Mutational analysis of an antibody Fv designed against an SCP2 domain-containing protein

The target was an SCP2 domain-containing protein from Nitrososphaerota, possibly a single domain of it.

Target (residues unprefixed): MVNKSLSALRELVALASEKPLIKMRTARMVKTFQFKPSDSPPYYLQIVNGVLKVGEGEATNPVATIIATDEDLAGIIKGNVDPVQLFFAGRVKVQGSLFDAQELATILRDAAR

Starting Fv (heavy chain H: and light chain L:, each numbered sequentially): VH: QVQLQQPGTDLVKPGASVKLSCKASGYTFTGYQFHWVKQRPGQGLEWIGNIANGNEPLNQNEKFKNKATLTVDKSSSTAYMHLSSLTSEDSAVYYCAIVGPHDYYWGQGTTLTVSS VL: DIVMTQSQKFMSTSVGDRVSVTCKASQNVGNLLAWYQQKPGQSPKALIYSASKRQSGVPDRFTGSGSGTDFTLTISDVQSEDLTEYFCEQLGSFPQTFGGGTKLEIK

Predicted complex (target, then binder):
């Protein structure tokens, strides 16, 4: 596995697709989130009306772009590290909507439980 | 307690450059970002950009991308903003602030005057 | 860019009164909004973060409310030192942007 955070995201999305609370929270979302690991190829998460899809490469029109190392992104996605701490320490950079990035972080954390 | 020290004034000529400083003290933790804000008399506050307390710029207002360059010297806990190609439009009070998850602290500001 | 509008530039009030300053965002910023006080010749002082949480050392008479696009700073039992200017700032999207300010004046 070359990209640990992408693999973690795919596993998480598979789990999240079966969770009623995640479906309810995402039921009215139409948003795309770009991930750009500093040391691995980019990928994105698309959420459309309760359906979560992972794609490789660069997305069109993402609401937020999240930039960190592959390891830090994997830790965030798996729920092993607090993304707020990483953000203020400068280990995670967010372009675009910080509000939407924060909402995504809570969705991912809840999905990992 | 956290304190931010900025020089009170700076007087420079048009076309020159200036490097404004913001020294933070009272640090007992990490997890703050430096922010820079411009305020001209009779005009509102304009956000310039932010940089982590560490080593990387995070975001910058596109309006200032060719005007301002943000850096941090970690060893002295000092943030810097380099302003280039100064004009009278750059005359303003420039504030630094440090912003954490639960608290925001502002420096006293540096009044920059660009005059021939 | 998100435009932050403080529709009233000036507001008149009396010591002891309750006054509310409003701020409207052109787009949803969640609760990522701060309120600042600025006295003439001084730097801004943070009052409220996350829309409704007081920064340590800020008197109880200052309360923030709202989320999304509509935000209010309420000052109960107005004191003479409160008769100054107030700004909101959205931190929900880059670039961050400020409201134009509201000056509280003696009635």
């Amino acid at each position: 596995m070359v990209n640990k955070s992408l693999s973690a995201l795919r596993e998480l999305v598979a789990l999240a697709s079966e969770k009623p609370l995640i479906k309810m929270r995402t039921a009215r979302m139409v948003k795309t989130f770009q991930f750009k690991p500093s040391d691995s190829p980019p990928y994105y998460l698309q959420i459309v009306n309760g359906v979560l899809k992972v794609g490789e490469g660069e997305a069109t029109n993402p609401v937020a772009t999240i930039i960190a190392t592959d390891e830090d992104l994997a830790g965030i996605i798996k729920g092993n590290v607090d993304p707020v701490q990483l953000f203020f320490a400068g280990r995670v950079k967010v372009q675009g909507s910080l509000f939407d990035a924060q909402e995504l972080a809570t969705i991912l954390r809840d999905a990992a439980r | 307690q956290v304190q931010l020290q900025q020089p009170g004034t700076d007087l420079v000529k048009p076309g020159a450059s200036v490097k404004l400083s913001c020294k933070a003290s009272g640090y007992t933790f990490t997890g703050y970002q430096f922010h820079w804000v411009k305020q001209r008399p009779g005009q509102g506050l304009e956000w310039i950009g932010n940089i982590a307390n560490g080593n990387e710029p995070l975001n910058q207002n596109e309006k200032f991308k060719n005007k301002a360059t943000l850096t941090v010297d970690k060893s002295s806990s000092t943030a810097y903003m380099h302003l280039s190609s100064l004009t009278s439009e750059d005359s303003a009070v420039y504030y630094c602030a440090i912003v954490g998850p639960h608290d925001y602290y502002w420096g006293q500001g540096t009044t920059l005057t660009v005059s021939s | 860019d998100i435009v932050m509008t403080q529709s009233q530039k000036f507001m008149s009030t009396s010591v002891g009164d309750r006054v509310s300053v409003t701020c409207k965002a052109s787009q949803n910023v969640g609760n990522l909004l701060a309120w600042y006080q600025q006295k003439p010749g001084q730097s801004p002082k943070a009052l409220i973060y996350s829309a409704s949480k007081r920064q340590s050392g800020v008197p109880d008479r200052f309360t923030g409310s709202g989320s999304g696009t509509d935000f209010t700073l309420t000052i109960s039992d107005v004191q003479s030192e409160d008769l100054t200017e107030y700004f909101c700032e959205q931190l929900g999207s880059f670039p961050q942007t400020f409201g134009g300010g509201t000056k509280l004046e003696i009635k």

All structures and binding outcomes were computed predictions, and none was measured experimentally.

The L:N28->Q + L:F94->L mutant likely engaged the target less well than the starting design, which remained the current lead. In CDR-L1, the longer amide of L:Q28 still packed against F99. In CDR-L3, L:F94 had formed a main-chain hydrogen bond with G96, whereas L:L94 only grazed V94 and G96. The aromatic ring may have helped position the backbone for that bond.

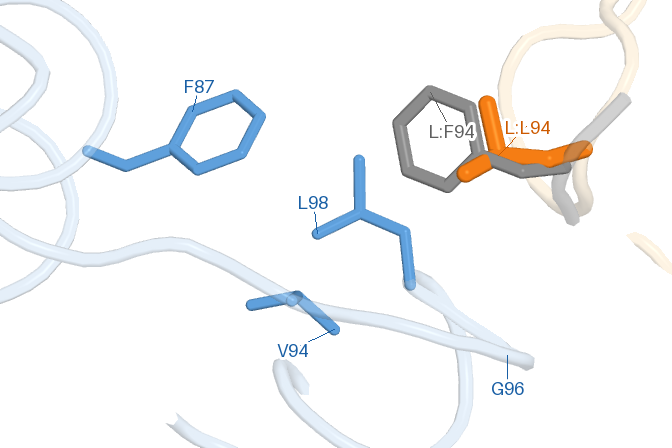
L:F94->L near target F87, V94, G96 and L98, with the old side chain gray, the new one orange and the target blue. Here and below, any dashes link polar atoms that lie close in one sampled model; only those that persist from model to model count as bonds in the text.

For H:G31->R + H:P57->N + H:L58->Y + L:V29->M, predicted binding was higher, and this mutant became the current lead. In CDR-H2, H:Y58 kept the backbone hydrogen bond to K93 but not the leucine's packing. H:R31, H:N57 and L:M29 stayed marginal, near F88, K93 and F99 respectively. The unmutated H:T30 gained packing and a main-chain hydrogen bond with A89, perhaps because replacing the adjacent glycine settled CDR-H1. No single mutation could be credited.

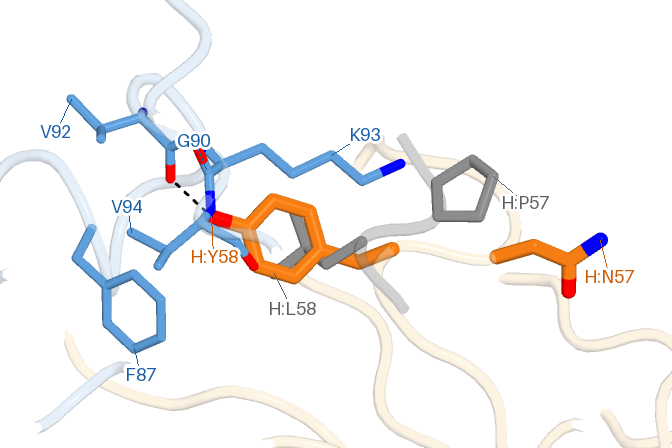
H:L58->Y and H:P57->N near target F87, G90, V92, K93 and V94.

With H:Q33->L + L:F94->M, the binder was expected to fall far short of the current lead, and no reliable complex was obtained. H:Q33 in CDR-H1 had hydrogen-bonded to the F87 backbone while packing on F87 and F88. Leucine cannot make that side-chain bond, and the flexible methionine may have supported the bond from L:94 to G96 less well.

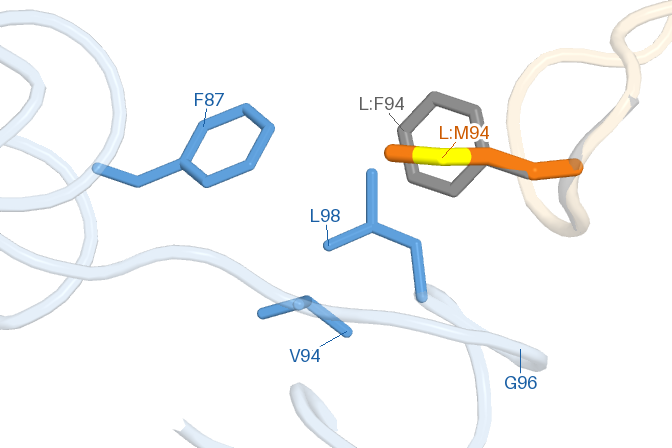
L:F94->M, overlaid on the lead's pose, near target F87, V94, G96 and L98.

The prediction for H:R31->W + H:P101->I was a large loss, with no dependable binding mode. H:R31 had only brushed F88, while H:P101 in CDR-H3 had packed against it. Isoleucine is also nonpolar, but lacks the ring that may have held this loop in shape. The bulky tryptophan could also have contributed.

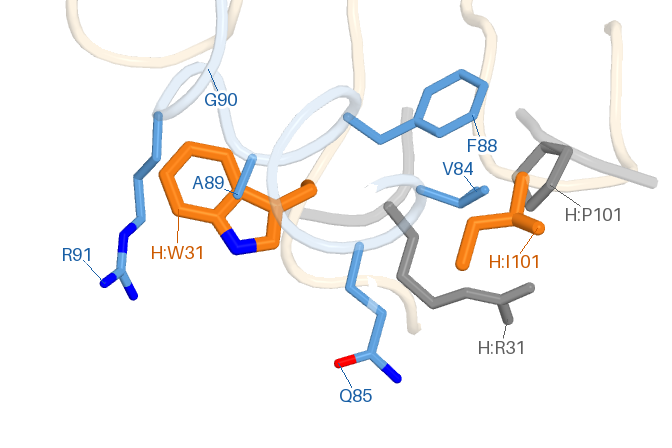
H:P101->I and H:R31->W, overlaid on the lead's pose, near target V84, Q85, F88, A89, G90 and R91.

The H:R31->Y + H:Y58->R + H:G100->L + L:L91->N mutant was modelled as binding far more weakly and could not be placed reliably. H:Y58 had bonded to K93 through its backbone, and arginine there would bring like charges together. The other mutations altered light contacts with F88 (H:R31, H:G100) and L98 (L:L91), so the cause was not isolated.

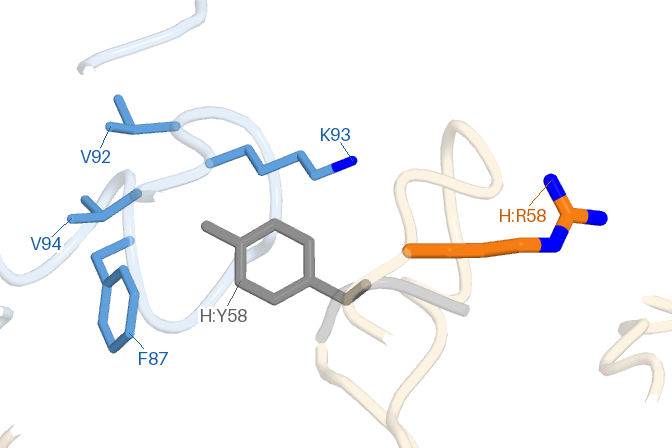
H:Y58->R near target F87, V92, K93 and V94.

H:T30->W + L:F94->N sharply lowered predicted affinity and left the pose uncertain. The original residues had made main-chain hydrogen bonds with A89 and G96, respectively. Tryptophan may have been too large where threonine packed on A89, and asparagine removed the aromatic bulk of L:F94.

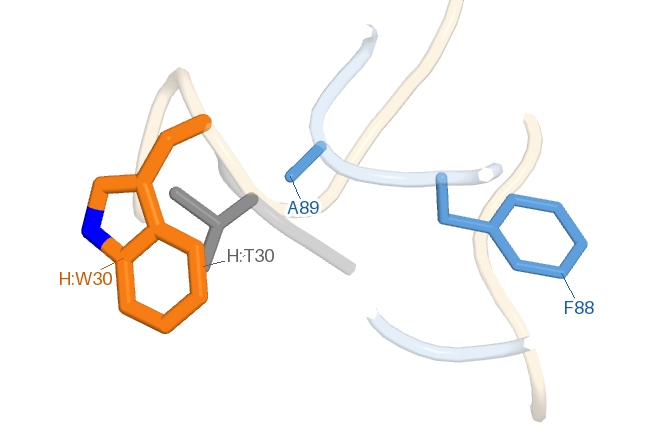
H:T30->W near target F88 and A89.

With H:V99->L + H:G100->T + L:G30->I + L:S93->Q, engagement likely faded greatly, and no well-defined complex emerged. L:S93 had hydrogen-bonded to the G96 backbone, a distance that glutamine might overshoot. H:V99 and H:G100 had lain at the edge of F88, and L:G30 at the edge of F99. Branched replacements for the glycines may have strained both loops.

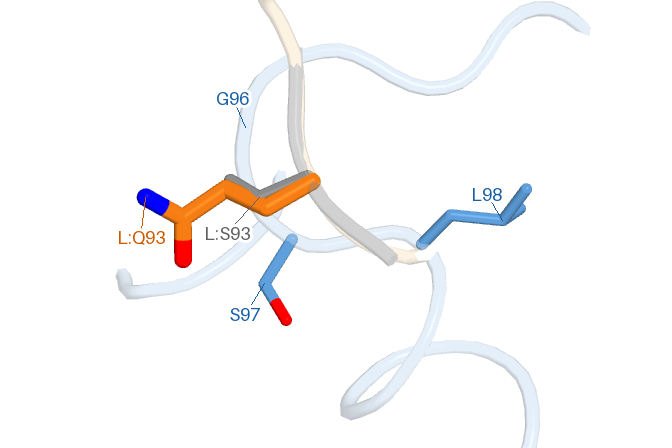
L:S93->Q, overlaid on the lead's pose, near target G96, S97 and L98.

For H:Q33->L + H:Y58->D + H:G100->V + L:S93->L, computed binding was much lower, without a trustworthy pose. The leucines removed the polar groups that had bonded to the F87 and G96 backbones, and valine added bulk near F88. The effect of an acid at H:58, whose backbone had bonded to K93, could not be separated from these changes.

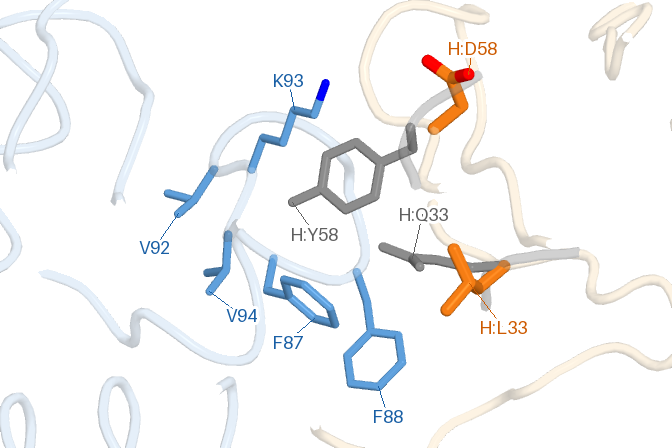
H:Q33->L and H:Y58->D, overlaid on the lead's pose, near target F87, F88, V92, K93 and V94.

The binder carrying H:Y32->F + H:Y58->L was predicted to underperform the current lead. H:F32 skimmed F88 as the tyrosine had, and the restored H:L58 kept the backbone bond to K93. H:T30 no longer packed on A89, but these small differences did not clearly explain the decline.

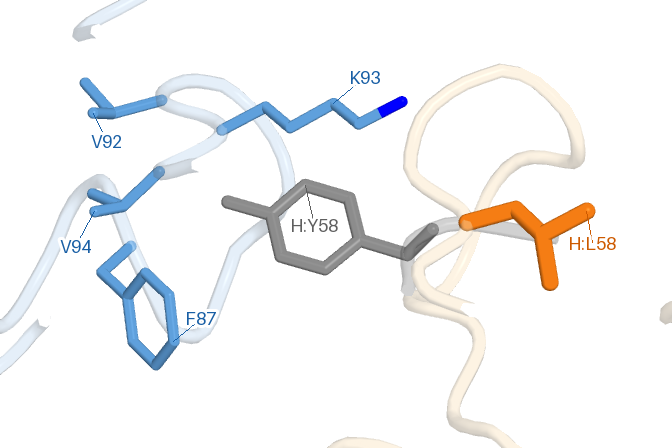
H:Y58->L near target F87, V92, K93 and V94.

The computed result for H:Q33->F + L:F94->R was a large loss, and the model found no convincing pose. Phenylalanine could not reproduce the bond from H:Q33 to the F87 backbone, despite suiting the aromatic F87 and F88 in principle. Arginine replaced the residue bonded to G96 and introduced charge near hydrophobic target side chains.

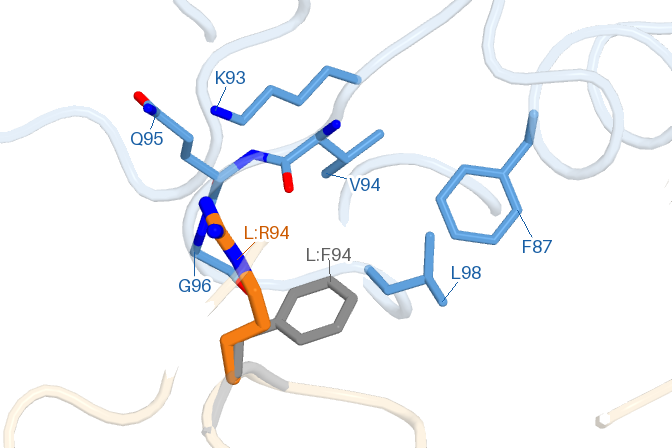
L:F94->R, overlaid on the lead's pose, near target F87, K93, V94, Q95, G96 and L98.

The H:A52->S + H:Y58->D mutant was modelled as binding more strongly and became the current lead. H:D58 exchanged the backbone bond to K93 for packing and a salt bridge with that lysine. The faint contacts of H:52 moved from F88 and G90 to G90 and K93. H:N59 gained packing on Q95, while H:T30 lost its packing on A89. Charge pairing was a plausible source of the gain, although the serine was not tested separately. The earlier loss with H:D58 thus probably reflected the mutations accompanying it.

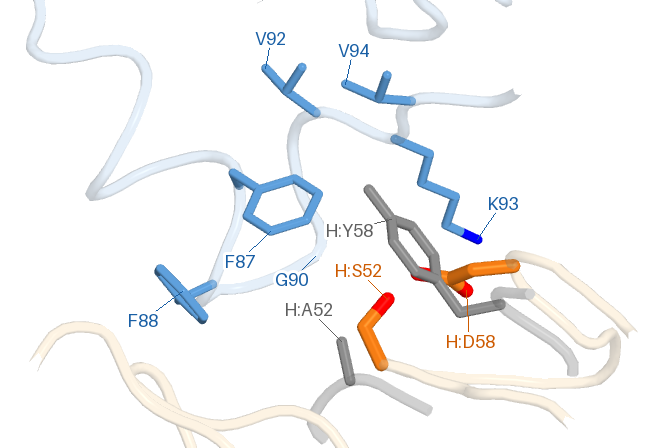
H:Y58->D and H:A52->S near target F87, F88, G90, V92, K93 and V94.

L:G30->A + L:L91->R greatly reduced predicted affinity, and the lead was retained. L:A30 packed on F99, which glycine had only grazed, and L:F94 gained packing on L98. L:R91 remained peripheral to L98. These contacts did not explain the loss, though a charge beside this hydrophobic patch may have been costly.

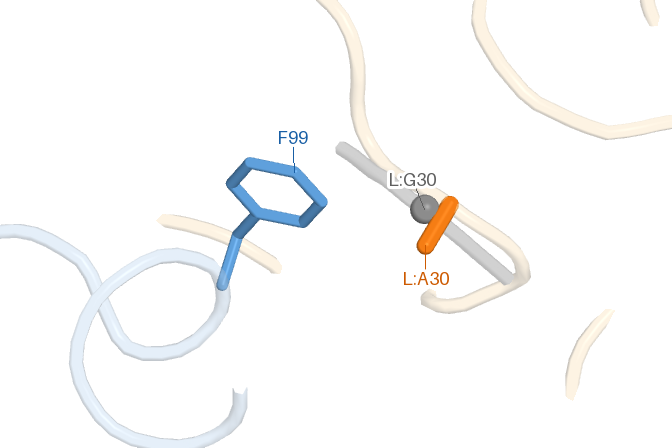
L:G30->A near target F99.

The engagement of the H:Y32->L + L:N28->Y + L:L91->I + L:G92->A mutant likely weakened greatly. L:Y28 still packed on F99, L:I91 still brushed L98, and L:A92 preserved main-chain bonding with L98 and F99. However, H:L32 lost the tyrosine's light contact with F88, H:Q33 lost its bond to F87, and L:L32 stopped packing on L98. Peripheral residues may therefore have been positioning their neighbors.

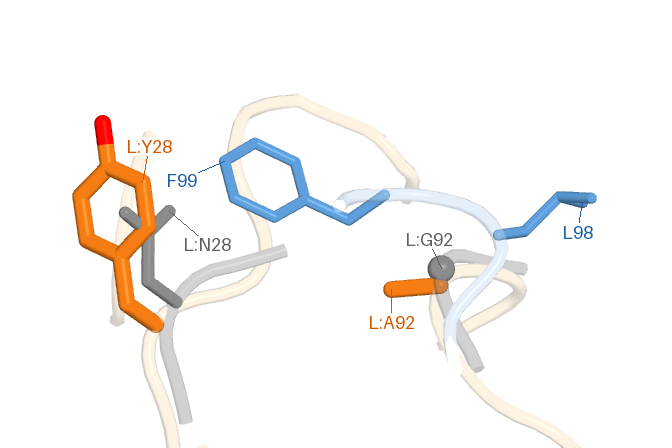
L:G92->A and L:N28->Y near target L98 and F99.

For H:S52->L + L:F94->N, predicted binding was far lower and the pose was unresolved. Leucine may have crowded the space by G90 and K93 that serine had occupied with little contact. Asparagine again replaced the phenylalanine whose backbone had bonded to G96.

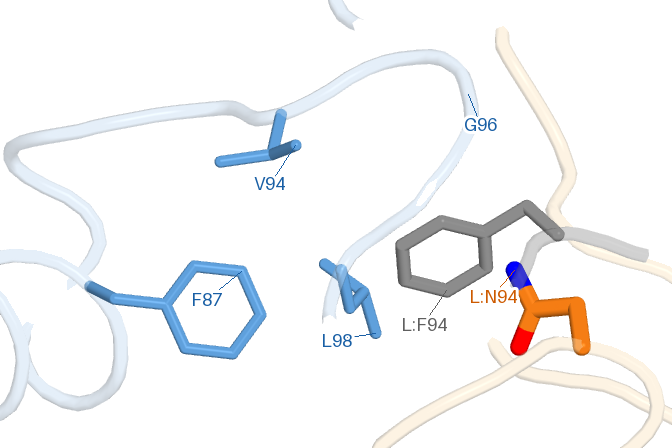
L:F94->N near target F87, V94, G96 and L98.

With H:N59->I + L:F94->W, the binder was expected to trail the current lead by a wide margin. H:N59 had bonded to the V94 backbone and packed on Q95, whereas isoleucine made no stable contact. L:W94 packed on F87 and L98 but lost the G96 bond. The pose shifted, removing the packing of H:D58 on K93 and of L:L32 on L98, along with the bond from L:S93 to G96. Added hydrophobic contact apparently did not compensate.

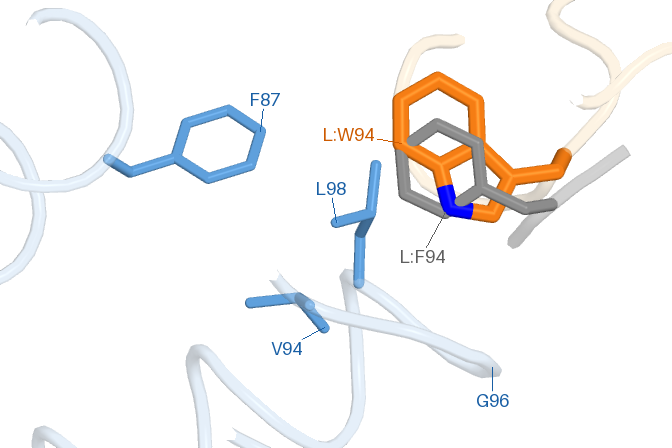
L:F94->W near target F87, V94, G96 and L98.

The prediction for H:S52->T + H:G100->D was a large loss. H:T52 still grazed G90 but no longer reached K93, and H:D100 only brushed F88, as glycine had. The contacts offered little explanation, although every mutant replacing H:G100 fared much worse, consistent with a need for glycine's size or flexibility.

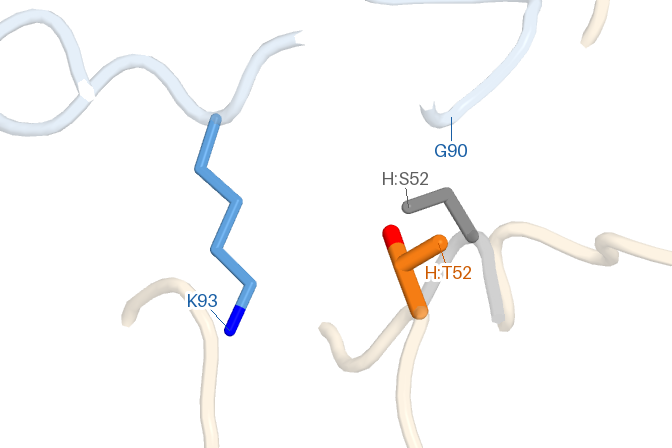
H:S52->T near target G90 and K93.

The best design overall carried H:G31->R + H:A52->S + H:P57->N + H:L58->D + L:V29->M relative to the start. It was predicted to bind better, with a confidently modelled interface.

Final Fv: VH: QVQLQQPGTDLVKPGASVKLSCKASGYTFTRYQFHWVKQRPGQGLEWIGNISNGNENDNQNEKFKNKATLTVDKSSSTAYMHLSSLTSEDSAVYYCAIVGPHDYYWGQGTTLTVSS VL: DIVMTQSQKFMSTSVGDRVSVTCKASQNMGNLLAWYQQKPGQSPKALIYSASKRQSGVPDRFTGSGSGTDFTLTISDVQSEDLTEYFCEQLGSFPQTFGGGTKLEIK

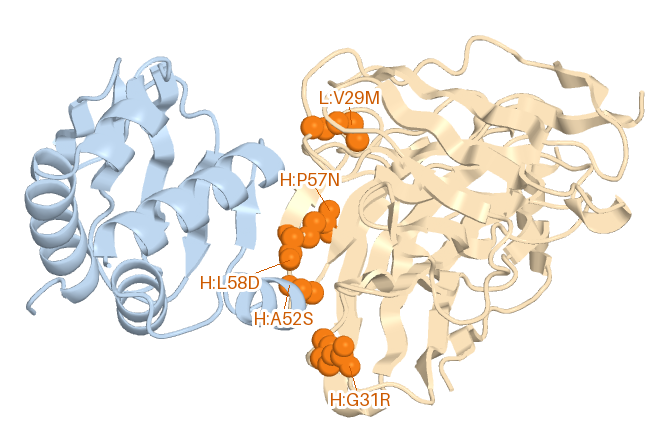
The final complex, with the target pale blue, the binder pale orange and side chains differing from the start as orange spheres.

The predictions favored a binder that hydrogen-bonded to the target backbone and covered the hydrophobic residues on either side. Compact polar side chains suited the backbone sites: H:Q33 at F87, H:N53 at G90, H:N59 at V94 and L:S93 at G96. L:G92 added main-chain bonds with L98 and F99, and L:F94 with G96. Packing came from H:Q33 on F87 and F88, H:P101 on F88, L:N28 on F99, and L:L32 on L98, F99 and Q102. K93 was best matched by an acid at H:58, together with a hydrogen bond from H:N53.

The predictions disfavored nonpolar replacements at H:33, H:59 and L:93, residues larger than serine at H:52, and every tested replacement of H:G100, L:L91 or L:F94. Because mutations were always tested in combination, these position-specific preferences remained inferences.